# Designing a minibinder for the ribonuclease P protein

The target was the protein component of bacterial ribonuclease P, the enzyme that matures the 5′ end of transfer RNA. Its site spanned helices, strands and loops, with hydrophobic side chains lying among lysines and arginines.

Target sequence: MKETYGPRERIRNKRDFLILFKEGKRYKDKYFNLIYLPNNLDFSRMAVIVSKKVGNAVARNKMKRWVRDLFRRNKEHLKHDLDILIIIKEEIQETSWKILRDNYLRAVKSIGKEQS

Starting binder, 71 residues: MSKKDKAIKILKKGIKESKQYKDMFEQLLKDFKNDPKLTTKRALEVILDIVKMSDENLDDVKDEAEELLNQ

Computed backbone of the complex, before any changes:
């Protein structure tokens, strides 16, 4: 599976976000929430929102970069193509890459079992 | 592109974003009034989600304006 996150793999339409907010399944973690919903595309799409409580613009952009990398590398855990919104909610001045990675992997593996 | 043209572009972005969030709230209001499956708890969660997305995207407009102002 290709490790990509290109323009078509981004959720951009506000209508698609509203449908996701209203109808999506939710996975809650200490550091983030995922909202996800099957789509009718032949690929998954992702968006990331980082709460202002996480830190300044530099810190928030770093979190976005890490989440995008995790999405690119772990698409194989999703059995159906999904629209996925990731909301980073915890103040993470000191959260390591490892914590985010491990919690993200737990989340997408849980979602993948659900899809079976 | 002139500084004025860049500022117009930033304004248009702000207008577009604001309109989309207004449209999202209006649609949510309709859905909450008309769809008995949409619970109060879920509607409140969606309000919070819209606000979070709005804050993130309007920060981009703010940052672009600040950058241009400092030139």
């Amino acid at each position: 599976m290709k490790e990509t996150y290109g323009p078509r793999e981004r959720i951009r339409n506000k209508r698609d976000f509203l449908i996701l907010f209203k109808e999506g399944k939710r996975y809650k973690d200490k550091y983030f929430n995922l909202i996800y919903l099957p789509n009718n595309l032949d690929f998954s799409r992702m968006a990331v929102i980082v709460s202002k409580k996480v830190g300044n613009a530099v810190a928030r952009n770093k979190m976005k970069r890490w989440v995008r990398d995790l999405f690119r590398r772990n698409k194989e855990h999703l059995k159906h193509d999904l629209d996925i919104l990731i909301i980073i909610k915890e103040e993470i001045q000191e959260t390591s890459w490892k914590i985010l990675r491990d919690n993200y992997l737990r989340a997408v593996k849980s979602i993948g079992k659900e899809q079976s | 592109m002139s500084k004025k043209d860049k500022a117009i572009k930033i304004l248009k972005k702000g207008i577009k974003e604001s309109k989309q969030y207004k449209d999202m709230f209006e649609q949510l209001l309709k859905d909450f009034k008309n769809d008995p499956k949409l619970t109060t708890k879920r509607a409140l969660e969606v309000i919070l989600d819209i606000v979070k997305m709005s804050d993130e995207n309007l920060d981009d407009v703010k940052d672009e304006a600040e950058e241009l102002l400092n030139q």

Every structure and effect on binding described here was computed, not measured. Each candidate was built from the best design so far, the incumbent, and compared with it.

## Y21R, M24R, M53F and D59E

If Y21R, M24R, M53F and D59E were made, the binder was predicted to bind worse. Binder Tyr21, Met24 and Met53 had all touched target Lys14, while binder Asp59 paired with target Lys52 and Arg60. Arginines near Lys14 may have been repelled, but no reliable pose emerged to check this.

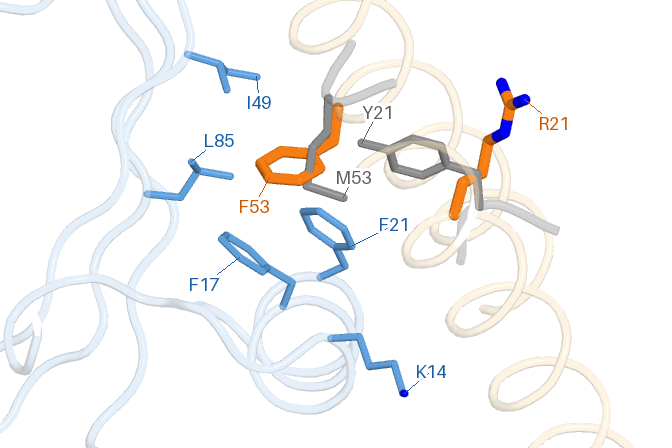
M53F and Y21R (old side chains gray, new orange) beside target Lys14, Phe17, Phe21 and Ile49 (blue). Only one of the repeated predictions is pictured each time, with dashes for its possible hydrogen bonds; some don't hold up in repeat predictions, and the text doesn't count them.

## Y21F, D31M, E45D and E56D

When Y21F, D31M, E45D and E56D were introduced, predicted binding declined. Binder Asp31 and Glu56 had formed salt bridges with target Lys22 and Lys64, respectively. Removing one acid and shortening the other may have mattered, although the candidate could not be placed confidently.

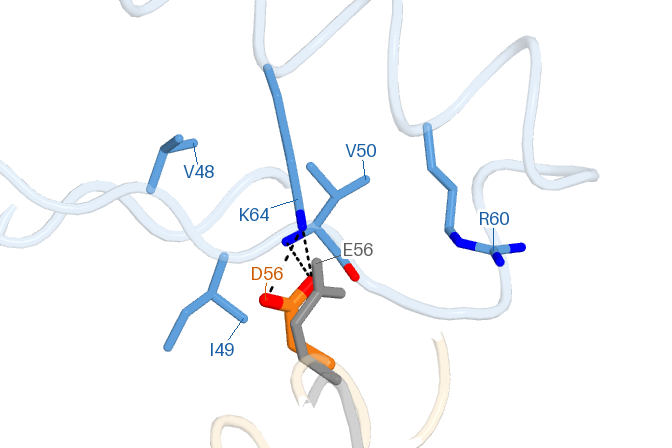
E56D near target Ile49, Arg60 and Lys64.

## M24D, E45D, I50V and D55Y

Relative to the incumbent, M24D, E45D, I50V and D55Y made a far poorer predicted binder. Binder Met24 in helix 2 and Ile50 in helix 3 had both rested against target Phe21. A charge and a shorter side chain plausibly suited that hydrophobic ring badly, but the new contacts remained uncertain.

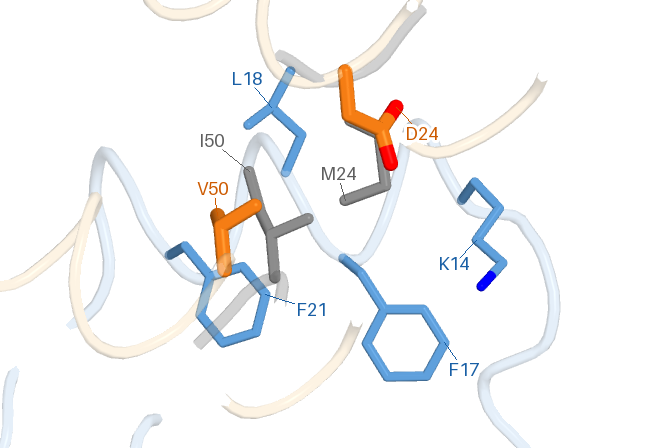
M24D and I50V beside target Leu18 and Phe21.

## Y21H, R42K, M53V and D59A

Once Y21H, R42K, M53V and D59A were made, the modelled interaction was undermined. Binder Val53 still reached target Phe21 and Ile49, but no longer Lys14 or Phe17. Binder Lys42 lacked arginine's hydrogen bond to the target backbone, and binder Ala59 could form no salt bridges. Any of these losses could have contributed.

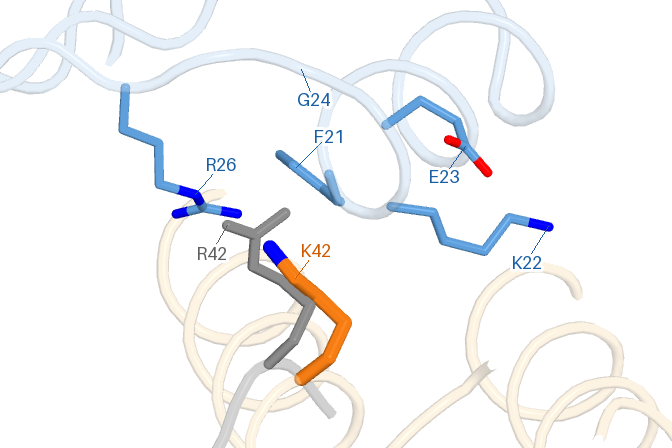
R42K near target Lys22 and Arg26.

## E17I, Q20D, M24Y and V46A

Under E17I, Q20D, M24Y and V46A, computed binding was worse. The salt bridge to target Lys14 passed from binder position 17 to 20. Binder Tyr24 touched target Phe17 instead of Phe21, and the smaller binder Ala46 kept target Phe21 but lost Lys22. These exchanges did not clearly explain the decline.

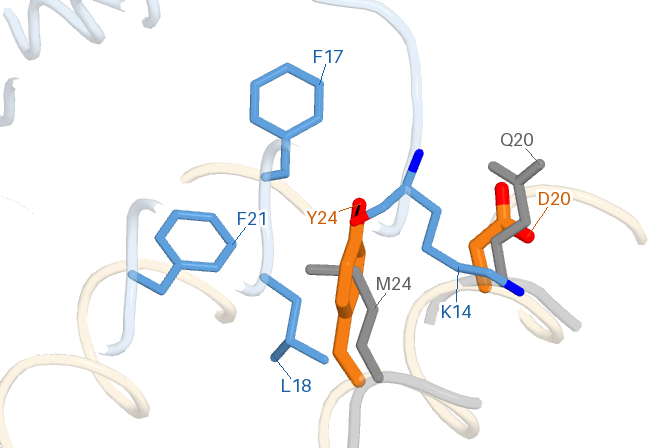
M24Y and Q20D beside target Lys14, Phe17, Leu18 and Phe21.

## D59V

If D59V was made, the binder was expected to bind about equally well. Valine in helix 4 still touched target Lys52 but gave up the salt bridges to it and Arg60. Binder Asp55 paired with that lysine instead, perhaps compensating. The starting design remained the incumbent.

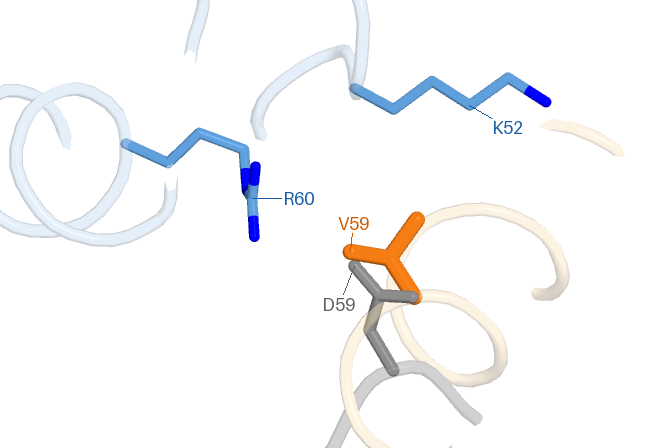
D59V near target Lys52 and Arg60.

## E17I, M24I, M53V and D59S

When E17I, M24I, M53V and D59S were introduced, predicted binding declined sharply. Two salt-bridging acids disappeared, and both methionines bordering target Phe21 became shorter, β-branched residues. Lost reach was a possible cause, though no dependable pose was found.

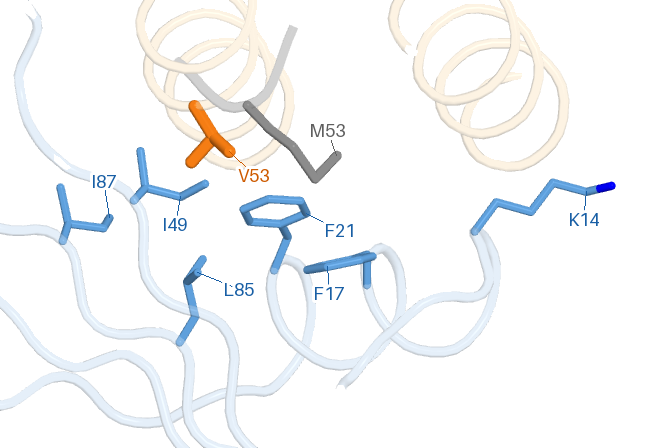
M53V among target Phe17, Phe21, Ile49, Leu85 and Ile87.

## M53V

Relative to the incumbent, M53V alone made a far poorer predicted binder. Binder Met53 had extended from helix 3 to target Lys14, Phe17, Phe21 and Ile49. Valine left the placement uncertain, probably because it filled this patch less well. Why the earlier combination with Y21H, R42K and D59A suffered less was unclear.

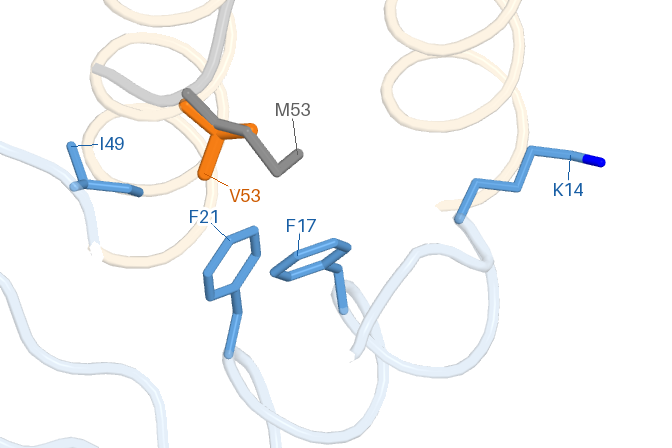
M53V beside target Lys14, Phe17, Phe21 and Ile49.

## V46M, E56I, N57Y and D59R

Once V46M, E56I, N57Y and D59R were made, the modelled interaction was severely undermined. The binder lost the acid paired with target Lys64 and reversed the charge facing target Lys52 and Arg60. Repulsion was plausible, as was crowding by binder Met46 near target Phe21, but no trustworthy pose distinguished them.

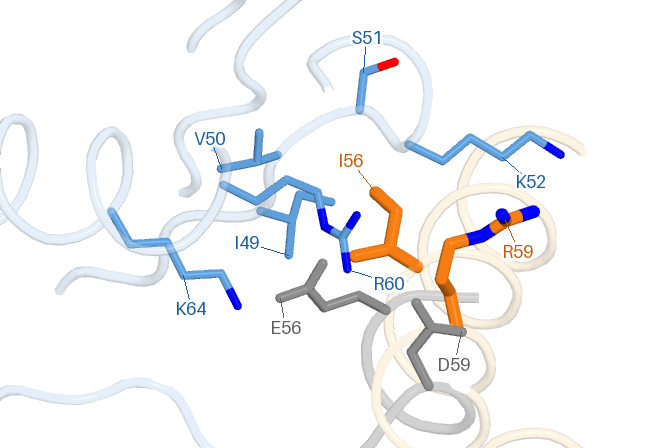
E56I and D59R near target Lys52, Arg60 and Lys64.

## M24Y

Under M24Y alone, computed binding was better, and this candidate became the incumbent. Binder Tyr24 lay against target Lys14 and Leu18, without methionine's contact with Phe21. Binder Glu56 traded its salt bridge for a backbone hydrogen bond to target Lys52. The broad ring may have covered the target helix better, since lysine's hydrocarbon stem also offers a packing surface.

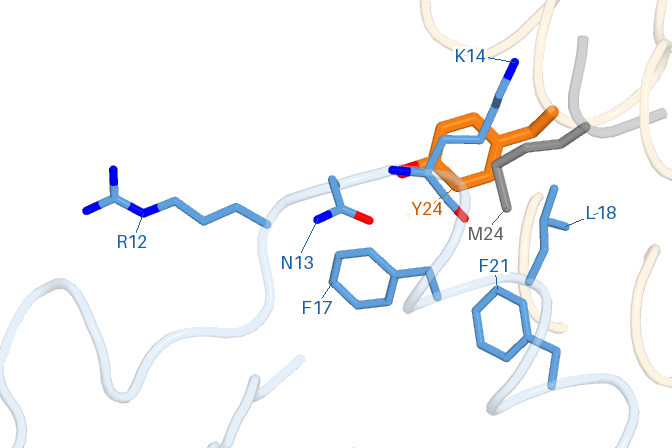
M24Y beside target Lys14, Phe17, Leu18 and Phe21.

## M53V alongside Tyr24

If M53V was made in the new incumbent, the binder was predicted to bind far worse. Methionine had still covered target Phe17, Phe21 and Ile49, and valine again yielded no convincing pose. Binder Tyr24 apparently could not make up for the shorter side chain.

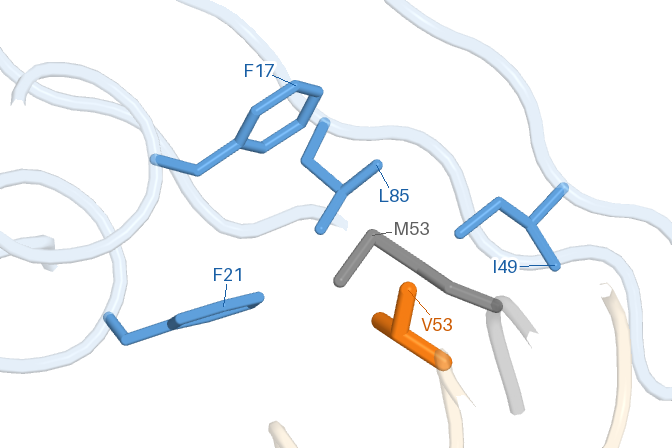
M53V near target Phe17, Phe21, Ile49 and Leu85.

## D55E

When D55E was introduced, predicted binding fell steeply. Binder Asp55, in a loop, had made a backbone hydrogen bond with target Lys52; with glutamate, the complex became uncertain. Glutamate keeps the charge but adds a methylene group, so side-chain geometry probably mattered here.

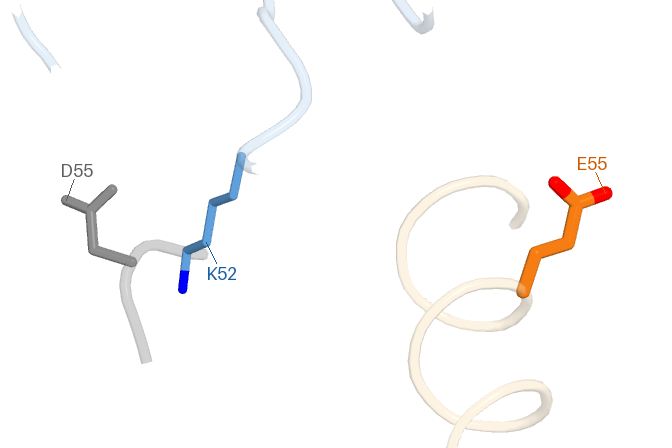
D55E, laid onto the earlier design's pose, beside target Lys52.

## Q20D, Q27E, L38F and V46A

Relative to the incumbent, Q20D, Q27E, L38F and V46A made a better predicted binder, and all were carried forward. Binder Glu27 in helix 2 retained contact with target Leu18 and added salt bridges to Lys14 and Arg15. Binder Phe38 stayed against target Lys22, binder Ala46 touched only target Phe21, and binder Asp20 had no lasting partner. Charge complementarity may have helped, but no replacement was tested separately.

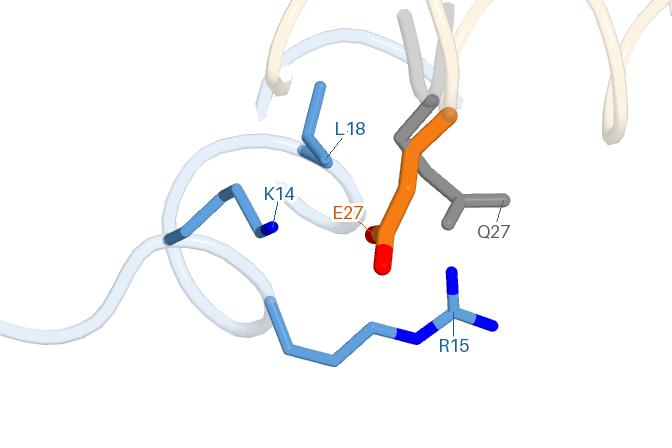
Q27E beside target Lys14, Arg15 and Leu18.

## Y24M, K52L, M53I and E66K

Once Y24M, K52L, M53I and E66K were made, the modelled interaction was weakened. Binder Ile53 exchanged target Phe17 for Ile87, which binder Leu52 also touched, while binder Lys66 made no steady contact. Binder Met24 reached target Phe17 and Phe21, yet binder Glu27 lost its bridge to target Lys14. Broader hydrophobic contact evidently did not guarantee improvement.

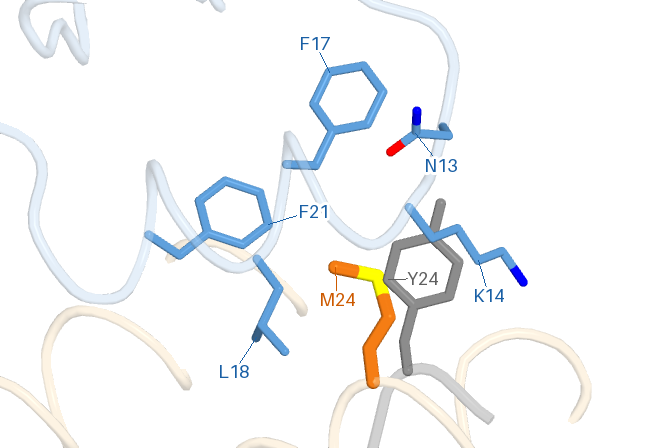
Y24M beside target Lys14, Phe17, Leu18 and Phe21.

## F38W, D49L, I50L and D55E

Under F38W, D49L, I50L and D55E, computed binding was far worse. The binder's Trp38, Leu49 and Leu50 all touched target Phe21, but removing Asp49 broke its salt bridge to target Arg26. Binder Glu55 lost aspartate's hydrogen bonds to target Ser51 and the Lys52 backbone. Given its effect alone, D55E was a likely contributor.

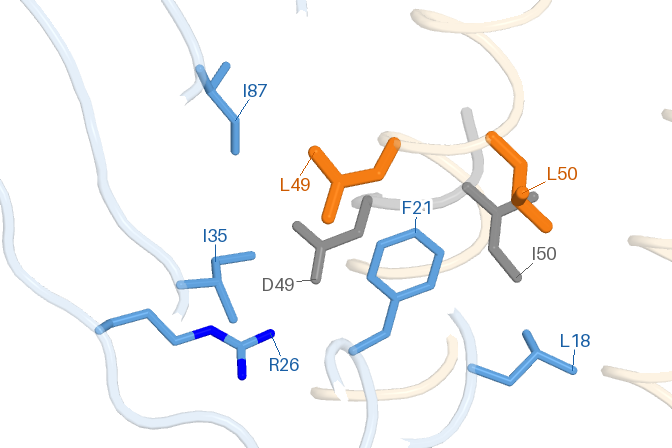
D49L and I50L near target Phe21, Arg26 and Ile87.

## E17I, D35N, R42K and E56A

When E17I, D35N, R42K and E56A were introduced, predicted binding improved, giving a new incumbent. Binder Lys42 gave up arginine's hydrogen bonds but no longer held a positive charge close to target Arg26. Binder Ala56 gained a backbone hydrogen bond to target Lys53, and binder Tyr24 added target Phe17 and Phe21. These gains may together have outweighed losing binder Asp35's bridge to target Lys22; binder Ile17 had no steady partner.

The incumbent now held E17I, Q20D, M24Y and V46A, a set that had lowered predicted binding in the starting design. Their effect apparently depended on context.

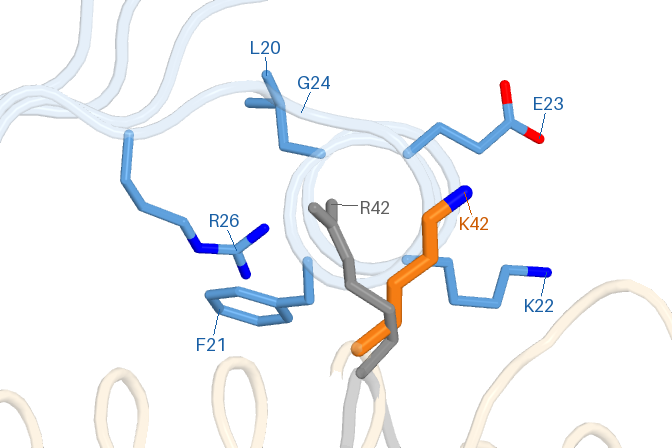
R42K near target Phe21, Lys22 and Arg26.

## Y24M, F38I, K52D and A56G

Relative to the incumbent, Y24M, F38I, K52D and A56G made a far poorer predicted binder. The pose shifted: binder Met24 retained only target Lys14, binder Ile38 merely grazed target Lys22, and binder Gly56 lost the backbone bond to target Lys53. A new salt bridge from binder Asp52 to target Lys89 seemingly could not compensate.

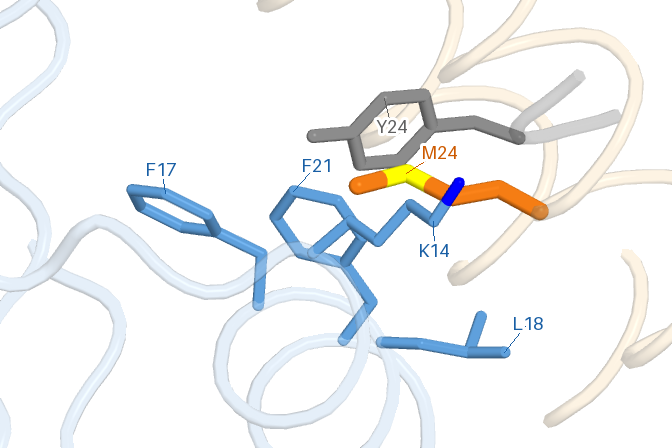
Y24M near target Lys14, Phe17, Leu18 and Phe21.

## The resulting design

The overall best carried E17I, Q20D, M24Y, Q27E, D35N, L38F, R42K, V46A and E56A. Its interface was modelled confidently, and it was predicted to bind far better than the starting design.

Final sequence: MSKKDKAIKILKKGIKISKDYKDYFEELLKDFKNNPKFTTKKALEAILDIVKMSDANLDDVKDEAEELLNQ

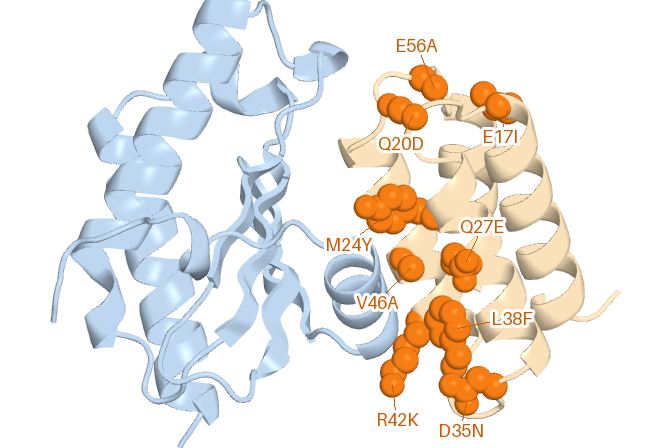
The final complex, with the target pale blue, the binder pale orange and side chains differing from the start as orange spheres.

## What this target wanted from a binder

The predictions favored a hydrophobic centre around target Phe21. Binder position 53 suited a long, flexible methionine, which also reached target Ile49, Leu85 and Ile87. Binder position 24 suited tyrosine, spread across target Lys14, Phe17, Leu18 and Phe21. The binder's Ala46 and Ile50 added nonpolar packing.

At the rim, the favored design matched acids to bases: binder Asp31 to target Lys22, and binder Glu45 and Asp49 to target Arg26. The binder's loop after helix 3 supplied hydrogen bonds, from Asp55 to the backbone of target Lys52, with backbone bonds also linking binder Ser54 and Ala56 to target Lys53. Binder Asp59's salt bridges appeared dispensable in the starting design.

The predictions argued most clearly against valine at binder position 53 and glutamate at 55, each tested alone. Evidence from combined replacements also suggested avoiding a charge at binder position 24 or the loss of the acid at 49.